The target was the DUF3568 family protein of Phycisphaera mikurensis.

Target sequence: MFAPLWAWCLLASLAAIGGCQTRQPGVKSAFGSQYAIVASTVADTTEAAAAVLEEMGLEEVTATATDVDGEITGFTRERTRVEVYAAQEDPTRTEVSVMVGAMGEAAVGTEIIARIREKLGR

Starting nanobody sequence (both chains are numbered sequentially, without an antibody numbering scheme): EVQLQESGGGLVQAGGSLRLSCAASGSDYRFFIMGWYRQAPGKQREVVAVITRFGSPNYVDSVKGRFTISRDNAKNTVYLQMNSLKPEDTAVYYCNVPRTLPGGEQEWGKGTLVTVSS

The two are predicted to dock like this:
Amino acid sequence: MFAPLWAWCLLASLAAIGGCQTRQPGVKSAFGSQYAIVASTVADTTEAAAAVLEEMGLEEVTATATDVDGEITGFTRERTRVEVYAAQEDPTRTEVSVMVGAMGEAAVGTEIIARIREKLGR
Amino acid sequence: EVQLQESGGGLVQAGGSLRLSCAASGSDYRFFIMGWYRQAPGKQREVVAVITRFGSPNYVDSVKGRFTISRDNAKNTVYLQMNSLKPEDTAVYYCNVPRTLPGGEQEWGKGTLVTVSS
Repeated sequence: MFAPLWAWCLLASLAAIGGCQTRQPGVKSAFGSQYAIVASTVADTTEAAAAVLEEMGLEEVTATATDVDGEITGFTRERTRVEVYAAQEDPTRTEVSVMVGAMGEAAVGTEIIARIREKLGR
Repeated sequence: EVQLQESGGGLVQAGGSLRLSCAASGSDYRFFIMGWYRQAPGKQREVVAVITRFGSPNYVDSVKGRFTISRDNAKNTVYLQMNSLKPEDTAVYYCNVPRTLPGGEQEWGKGTLVTVSS
């Protein structure tokens, strides 16, 4: 519910606190979004994200990618918009970010990222 | 390094309007979230509004219905339309782009001063 100073390990901006983040950070949250680093290219991450949204039953799933970023959107059957963004960190790693609805549904966003990582084998 | 340049501040009477702009340059990195923050004298910097690359905004309650955030992805620019301004909105306004990965926290720019007189 809160981000007190002692809870730094739970926030995405805590990269400097080694005890909560390794060189392979887990799922984190910022401003209603969830995000993680995956050891994959933008293209593979974008394809995996689109597949995950389709497997979860989202409608109107669309995905586009360039060499450096990918954009994936879809809607739940309740018409909640899901936004996924893949941004290249380097040629072998991508930051994937998810926002579910305007207020951010953290449990759903975290599950989407987890499924993306499973699909990529990471 | 990303360079942030805020503009559009000034002195305005209560009830007035201002439009802030902030361009991010110096990198080809593409940001999922861009945001506006403000810092009043003697207070900590606080978030005002954020917007995703897809255009989905979120606002602090005190500005809902009065402020509108928007962005232009092609220009890496975020805007804040501020209507129905109140003296309590007086602050230095900053834009920022959250980054959470190795390569660092983005440094704050100089900001743009907004002064709302009664």

Every structure and outcome described here reflects how a prediction model saw the interface, and none was measured in a laboratory.

The first variant carried F54S, in the binder's CDR2, and was predicted to be damaging relative to the starting design. F54 had lain against E71, T73, E83 and V84 on the strands of the target. Serine gave up this packing for a hydrogen bond to E83. Nearby, the binder's T52 lost contact with target M99, while its I33 and N58 came to rest on target M99 and A102, respectively. In this setting, the new polar contact apparently did not repay the loss of a broad aromatic surface, and the starting design remained the incumbent.

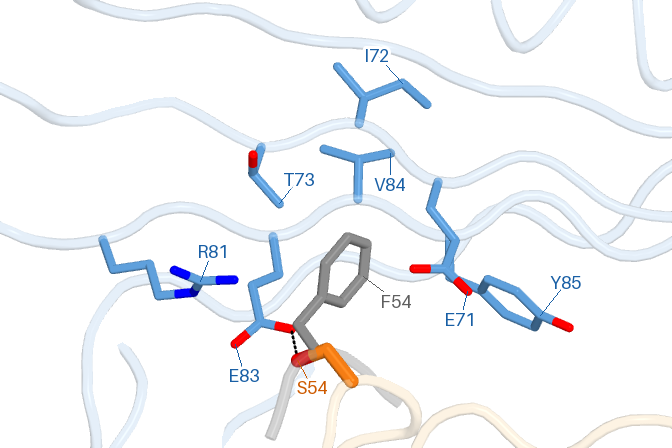
F54S beside target E71, T73, E83 and V84, with the old side chain in gray, the new one in orange and the target's residues in blue. The close-ups each come from a single predicted structure, whose polar contacts are dashed; the discussion ignores those that don't recur across predictions.

T52R in CDR2 and T100L in CDR3, introduced together, were predicted to be severely damaging. The model could not place this variant on the target with confidence. In the incumbent, T52 had hydrogen-bonded to target E83 and packed against M99, while T100 had hydrogen-bonded to target E95 and packed against Y35. Threonine can serve both roles within a small volume, whereas arginine needs much more room and leucine has no hydroxyl. Either change could have been responsible, and neither was kept.

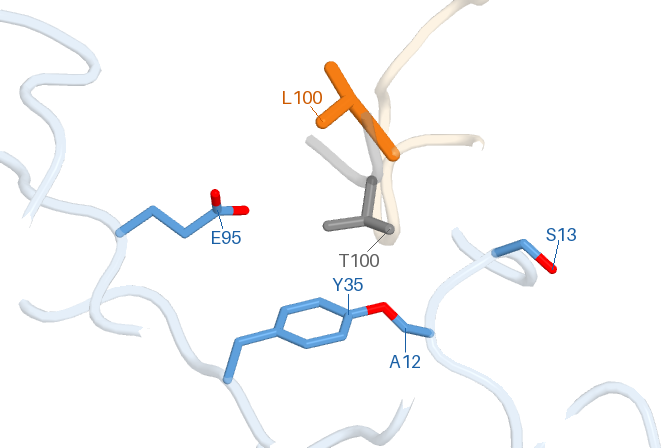
T100L near target Y35 and E95, with the variant superimposed on the incumbent's pose.

The pairing of S56P in CDR2 with R99K in CDR3 was predicted to be advantageous. The binder's R99 had only grazed target E89, but lysine formed salt bridges with both E89 and E95. P56 lost the serine's hydrogen bond to target E83 and made only marginal contact with that residue and R81. Elsewhere, the binder's P98 settled against target A30 and Y35 and its N58 against A102, although R53 lost its salt bridge to target E71. Better charge pairing was a plausible source of the gain, as was a stiffening of CDR2 by proline, but the two contributions could not be separated. Both changes entered the incumbent.

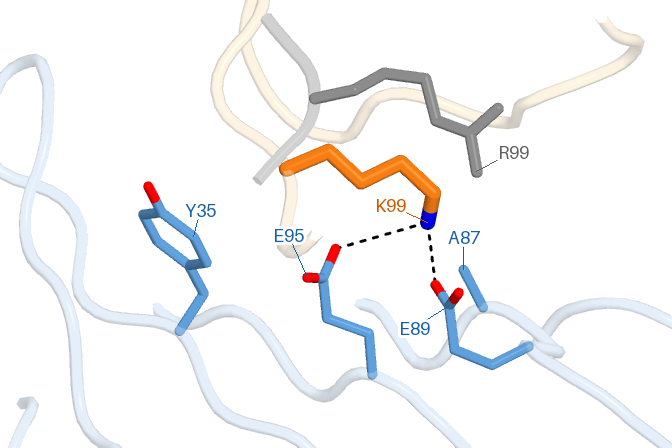
R99K shown with target Y35, A87, E89 and E95.

Shortening a CDR1 side chain through I33V was predicted to be advantageous. Valine packed against target F31, as isoleucine had, and the only new contact lay elsewhere, between the binder's F54 and target Y85. The smaller branched residue may have let the surfaces settle together more comfortably, though the contacts offered little explanation. V33 was carried forward.

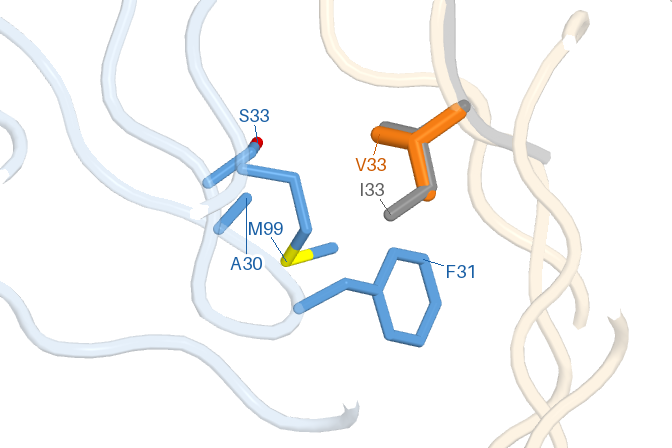
I33V among target A30, F31, S33 and M99.

For G104E, in CDR3, the predicted effect was strongly damaging. Neither glycine nor glutamate made more than glancing contact with target K28, so the added charge found no salt bridge there. Meanwhile, the binder's K99 lost both its salt bridge and its packing with target E95. The glutamate may have altered a loop shape that depended on glycine, or competed for the lysine's charge. The incumbent kept G104.

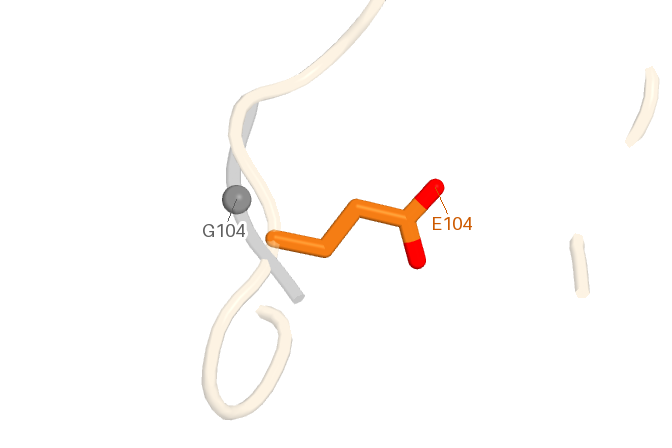
G104E, with no target residue close enough to be drawn.

F54S was then revisited in the incumbent bearing V33, P56 and K99, where it was predicted to be advantageous. The phenylalanine's packing on target E71, T73, E83, V84 and Y85 disappeared, but S54 now hydrogen-bonded to both R81 and E83, through backbone as well as side-chain contacts. The binder's G55 added a backbone hydrogen bond to target E83, and its N58 reached target M103. A change that had weakened the starting design in the predictions had thus reversed its effect. Possibly P56, which had removed the neighboring serine, shaped the turn so that it could engage these charged residues more fully, although the other inherited changes could also have mattered. This variant became the incumbent.

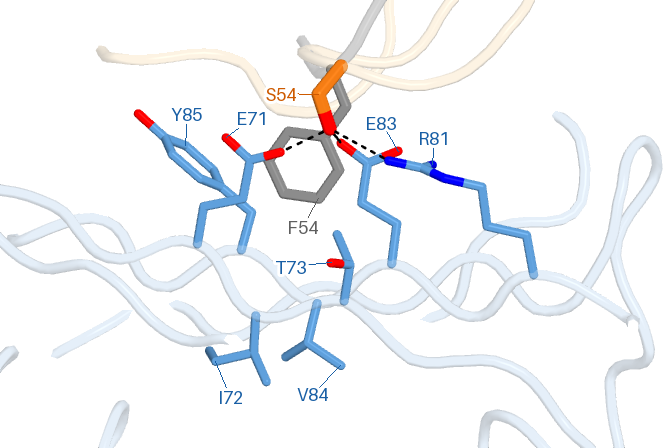
F54S in the updated binder, shown with target E71, T73, R81, E83 and Y85.

P98V, in CDR3, was predicted to be highly damaging and yielded no reliable binding geometry. The binder's proline had fitted against target A30, F31 and Y35. Valine is similarly sized and nonpolar, but it lacks the ring that restrains the backbone, which suggested that hydrophobicity alone was insufficient here. The change was discarded.

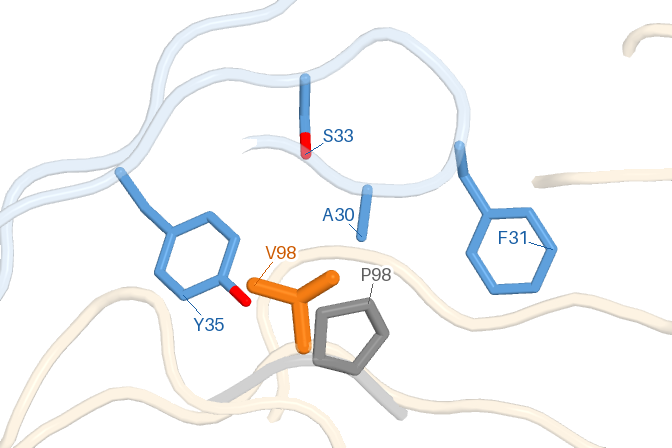
P98V near target A30, F31 and Y35, with the variant overlaid on the incumbent's pose.

A smaller replacement at the same position, P98A, was also predicted to be very damaging. Alanine still touched target Y35 but no longer packed on A30 or F31, and the binder's framework residue V47 lost its contact with F31 as well. The proline therefore seemed to help seat the target's F31 loop against the wider binder surface, and it was retained.

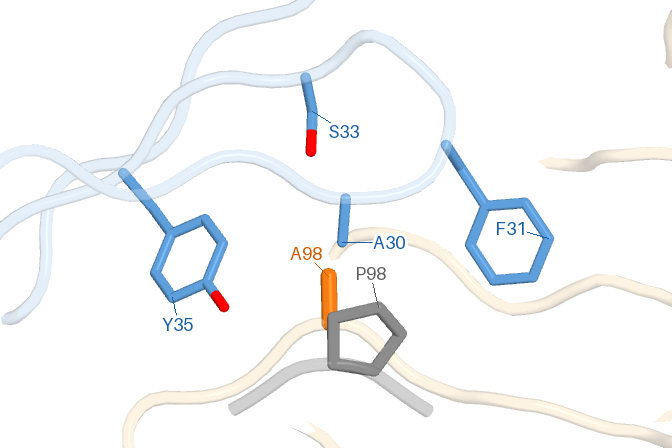
P98A shown with target A30, F31, S33 and Y35.

In CDR2, T52I was predicted to be severely damaging, with no dependable placement of the binder. Isoleucine preserves the branching of threonine but replaces its hydroxyl with a larger hydrocarbon group. It might still have suited target M99, yet its side chain could not hydrogen-bond to E83. This single change indicated that the hydroxyl, the compact size or both were important, and T52 stayed.

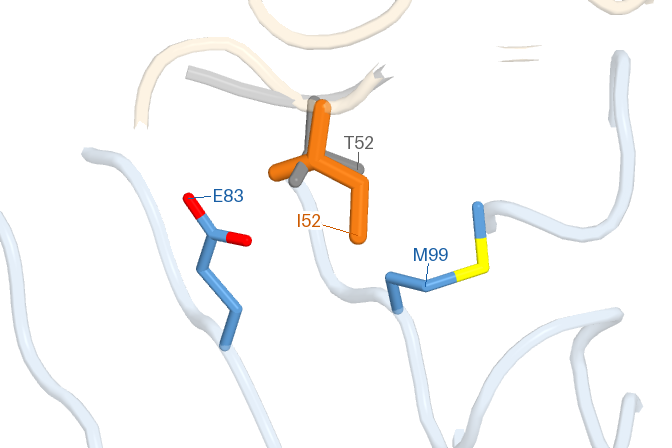
T52I beside target E83 and M99, with the variant placed in the incumbent's pose.

The CDR1 change F32D was predicted to be profoundly damaging, and the modelled complex again became uncertain. The binder's F32 had covered a broad patch of the target's strands, formed by S33, E83, Y85, S97, V98 and M99. Aspartate would leave much of that surface uncovered and bring a negative charge close to E83, a likely double cost. The incumbent was unchanged.

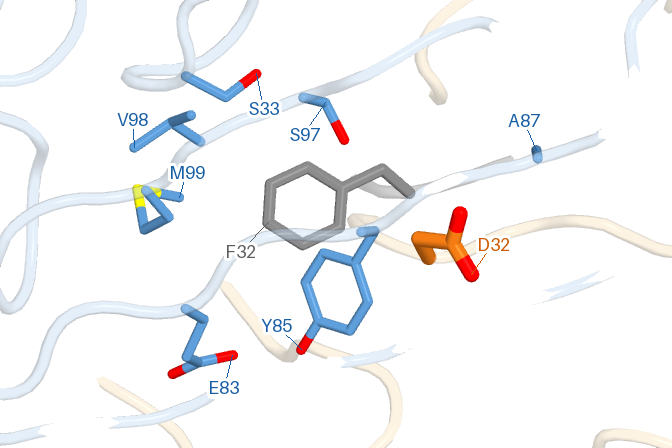
F32D shown with target S33, E83, Y85, S97, V98 and M99.

A variant combining T52D and S54K, both in CDR2, was predicted to be heavily damaging. No credible pose emerged, so the new contacts could not be assessed. Both original residues had hydrogen-bonded to target E83, and S54 also to R81. Aspartate could have repelled E83, while the long, positive lysine could have crowded the turn or been repelled by R81. The harm could not be assigned to either change, and both were dropped.

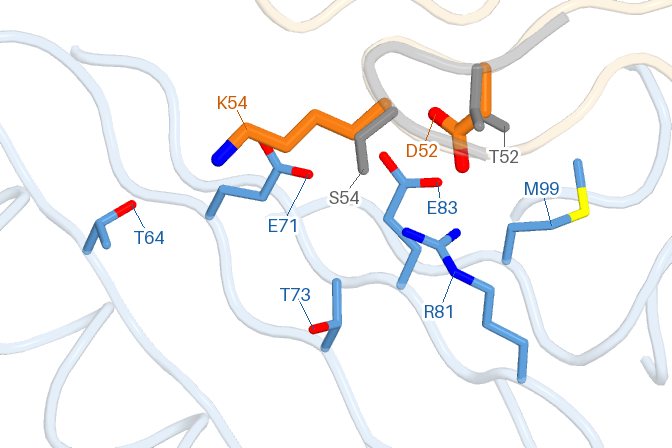
T52D and S54K near target R81, E83 and M99, with the variant superimposed on the incumbent's pose.

Replacing a CDR2 arginine, in R53F, was predicted to be markedly damaging. Phenylalanine preserved the packing against target Y85 but could not reproduce the hydrogen bond to it. The binder's R30 gained a salt bridge with target D69 while losing its packing on V68 and D69, and its F32 drew away from target S33. Packing alone appeared inadequate at position 53, where a positive hydrogen-bond donor probably also suited the nearby acidic residues of the target. R53 was kept.

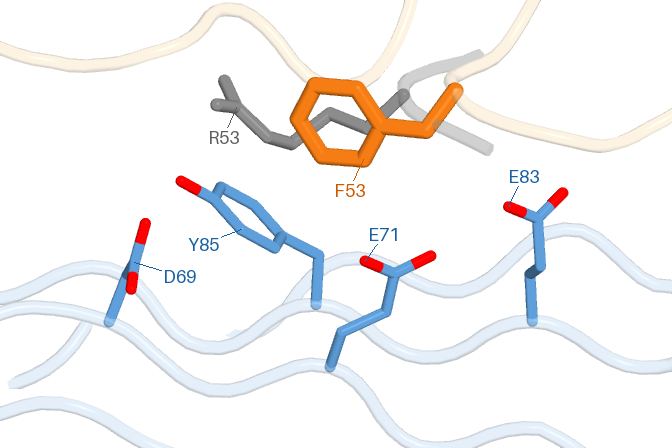
R53F shown with target D69, E71, E83 and Y85.

G55A, in the same loop, was predicted to be tolerated, performing about as well as the incumbent. Alanine packed against target R81 in place of the glycine's backbone hydrogen bond to E83. The binder's R53 gained a backbone hydrogen bond to E83, while S54 lost its backbone bond to R81. The turn seemed to accommodate a methyl group by trading comparable contacts. With no clear gain, the incumbent retained G55.

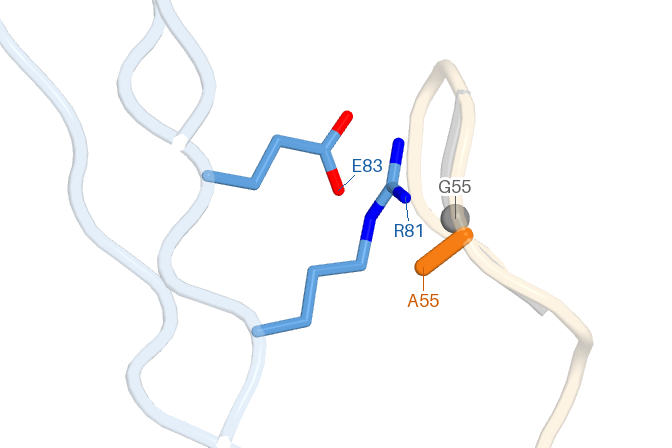
G55A beside target R81 and E83.

With P98L, a larger side chain entered CDR3, and the change was predicted to be strongly damaging. Leucine packed on target A30 but not on F31 or Y35, and the binder's N96 also lost contact with F31. New packing between the binder's T100 and target E95, and a backbone hydrogen bond from its G104 to target Y35, did not compensate. Since smaller, similar and larger nonpolar residues had all fared poorly, the proline's ring shape and backbone restraint were the likeliest requirements. P98 remained.

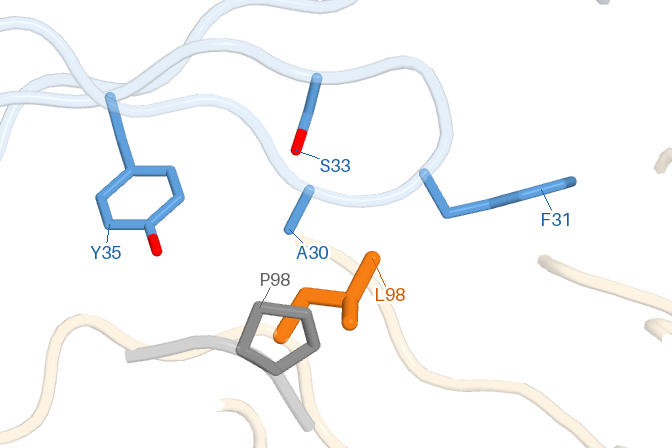
P98L among target A30, F31, S33 and Y35.

G35T, in CDR1, was predicted to be very damaging. Like glycine, threonine scarcely contacted target F31, but the surrounding interface shifted. The binder's V33 moved from target F31 to M99, and its K99 lost the salt bridge and packing with target E95. The absence of a side chain may have left room for neighboring binder residues to close around F31. The change was not adopted.

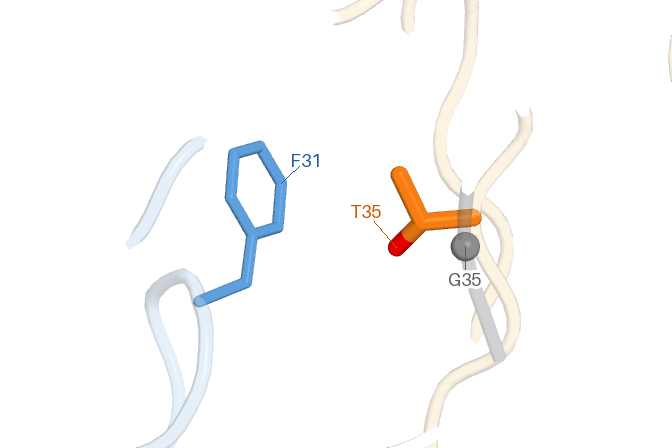
G35T near target F31.

The CDR3 change K99N was predicted to be severely damaging. Short and uncharged, asparagine lost the salt bridges to target E89 and E95 and only brushed K28 and Y35. The binder's T100 gained packing on target Y35, while its S54 lost a backbone hydrogen bond to R81. Because arginine had also formed no salt bridge here in the starting design, this acidic site appeared to suit the particular reach and flexibility of lysine as well as its charge. K99 was retained.

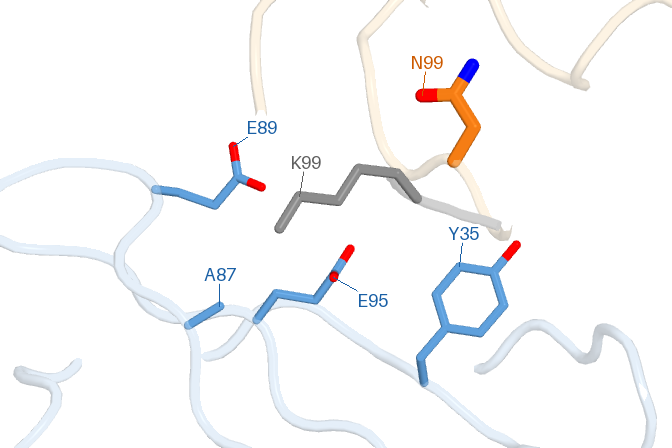
K99N shown with target Y35, A87, E89 and E95.

The best design overall carried I33V, F54S, S56P and R99K. It was predicted to be far better than the starting nanobody, and its interface was modelled with confidence.

Final sequence: EVQLQESGGGLVQAGGSLRLSCAASGSDYRFFVMGWYRQAPGKQREVVAVITRSGPPNYVDSVKGRFTISRDNAKNTVYLQMNSLKPEDTAVYYCNVPKTLPGGEQEWGKGTLVTVSS

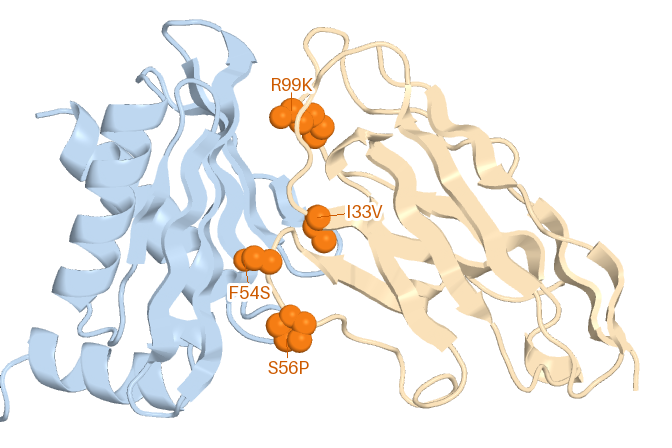
The whole final complex, with the target in pale blue, the binder in pale orange and the side chains that differ from the start as orange spheres.

Taken together, the predictions favored a binder with close-fitting nonpolar contacts at two sites on the target. The exposed F31 was enclosed by the binder's V33, Y37, V47, V50, N96 and P98, with proline preferred at 98, valine over isoleucine at 33 and glycine at 35. The strand surface around target Y85, S97 and M99 favored the aromatic ring of the binder's F32, with R53 both packing on and hydrogen-bonding to Y85. At the margins, the binder's R30 rested on target V68, D69 and Y85, and its N58 on A102 and M103, though neither was varied.

The target's charged sites favored well-placed polar partners. R81 and E83 were best met by a compact CDR2 turn presenting T52, S54 and backbone hydrogen bonds, with glycine or alanine at 55, although serine was preferred at 54 only once V33, P56 and K99 were present. Target E89 and E95 favored lysine at binder position 99, with T100 also hydrogen-bonding to E95. The predictions argued against acidic residues at binder positions 32 and 104, nonpolar replacements for T52 or R53, added bulk at 35, loss of the proline at 98 and a short neutral side chain at 99.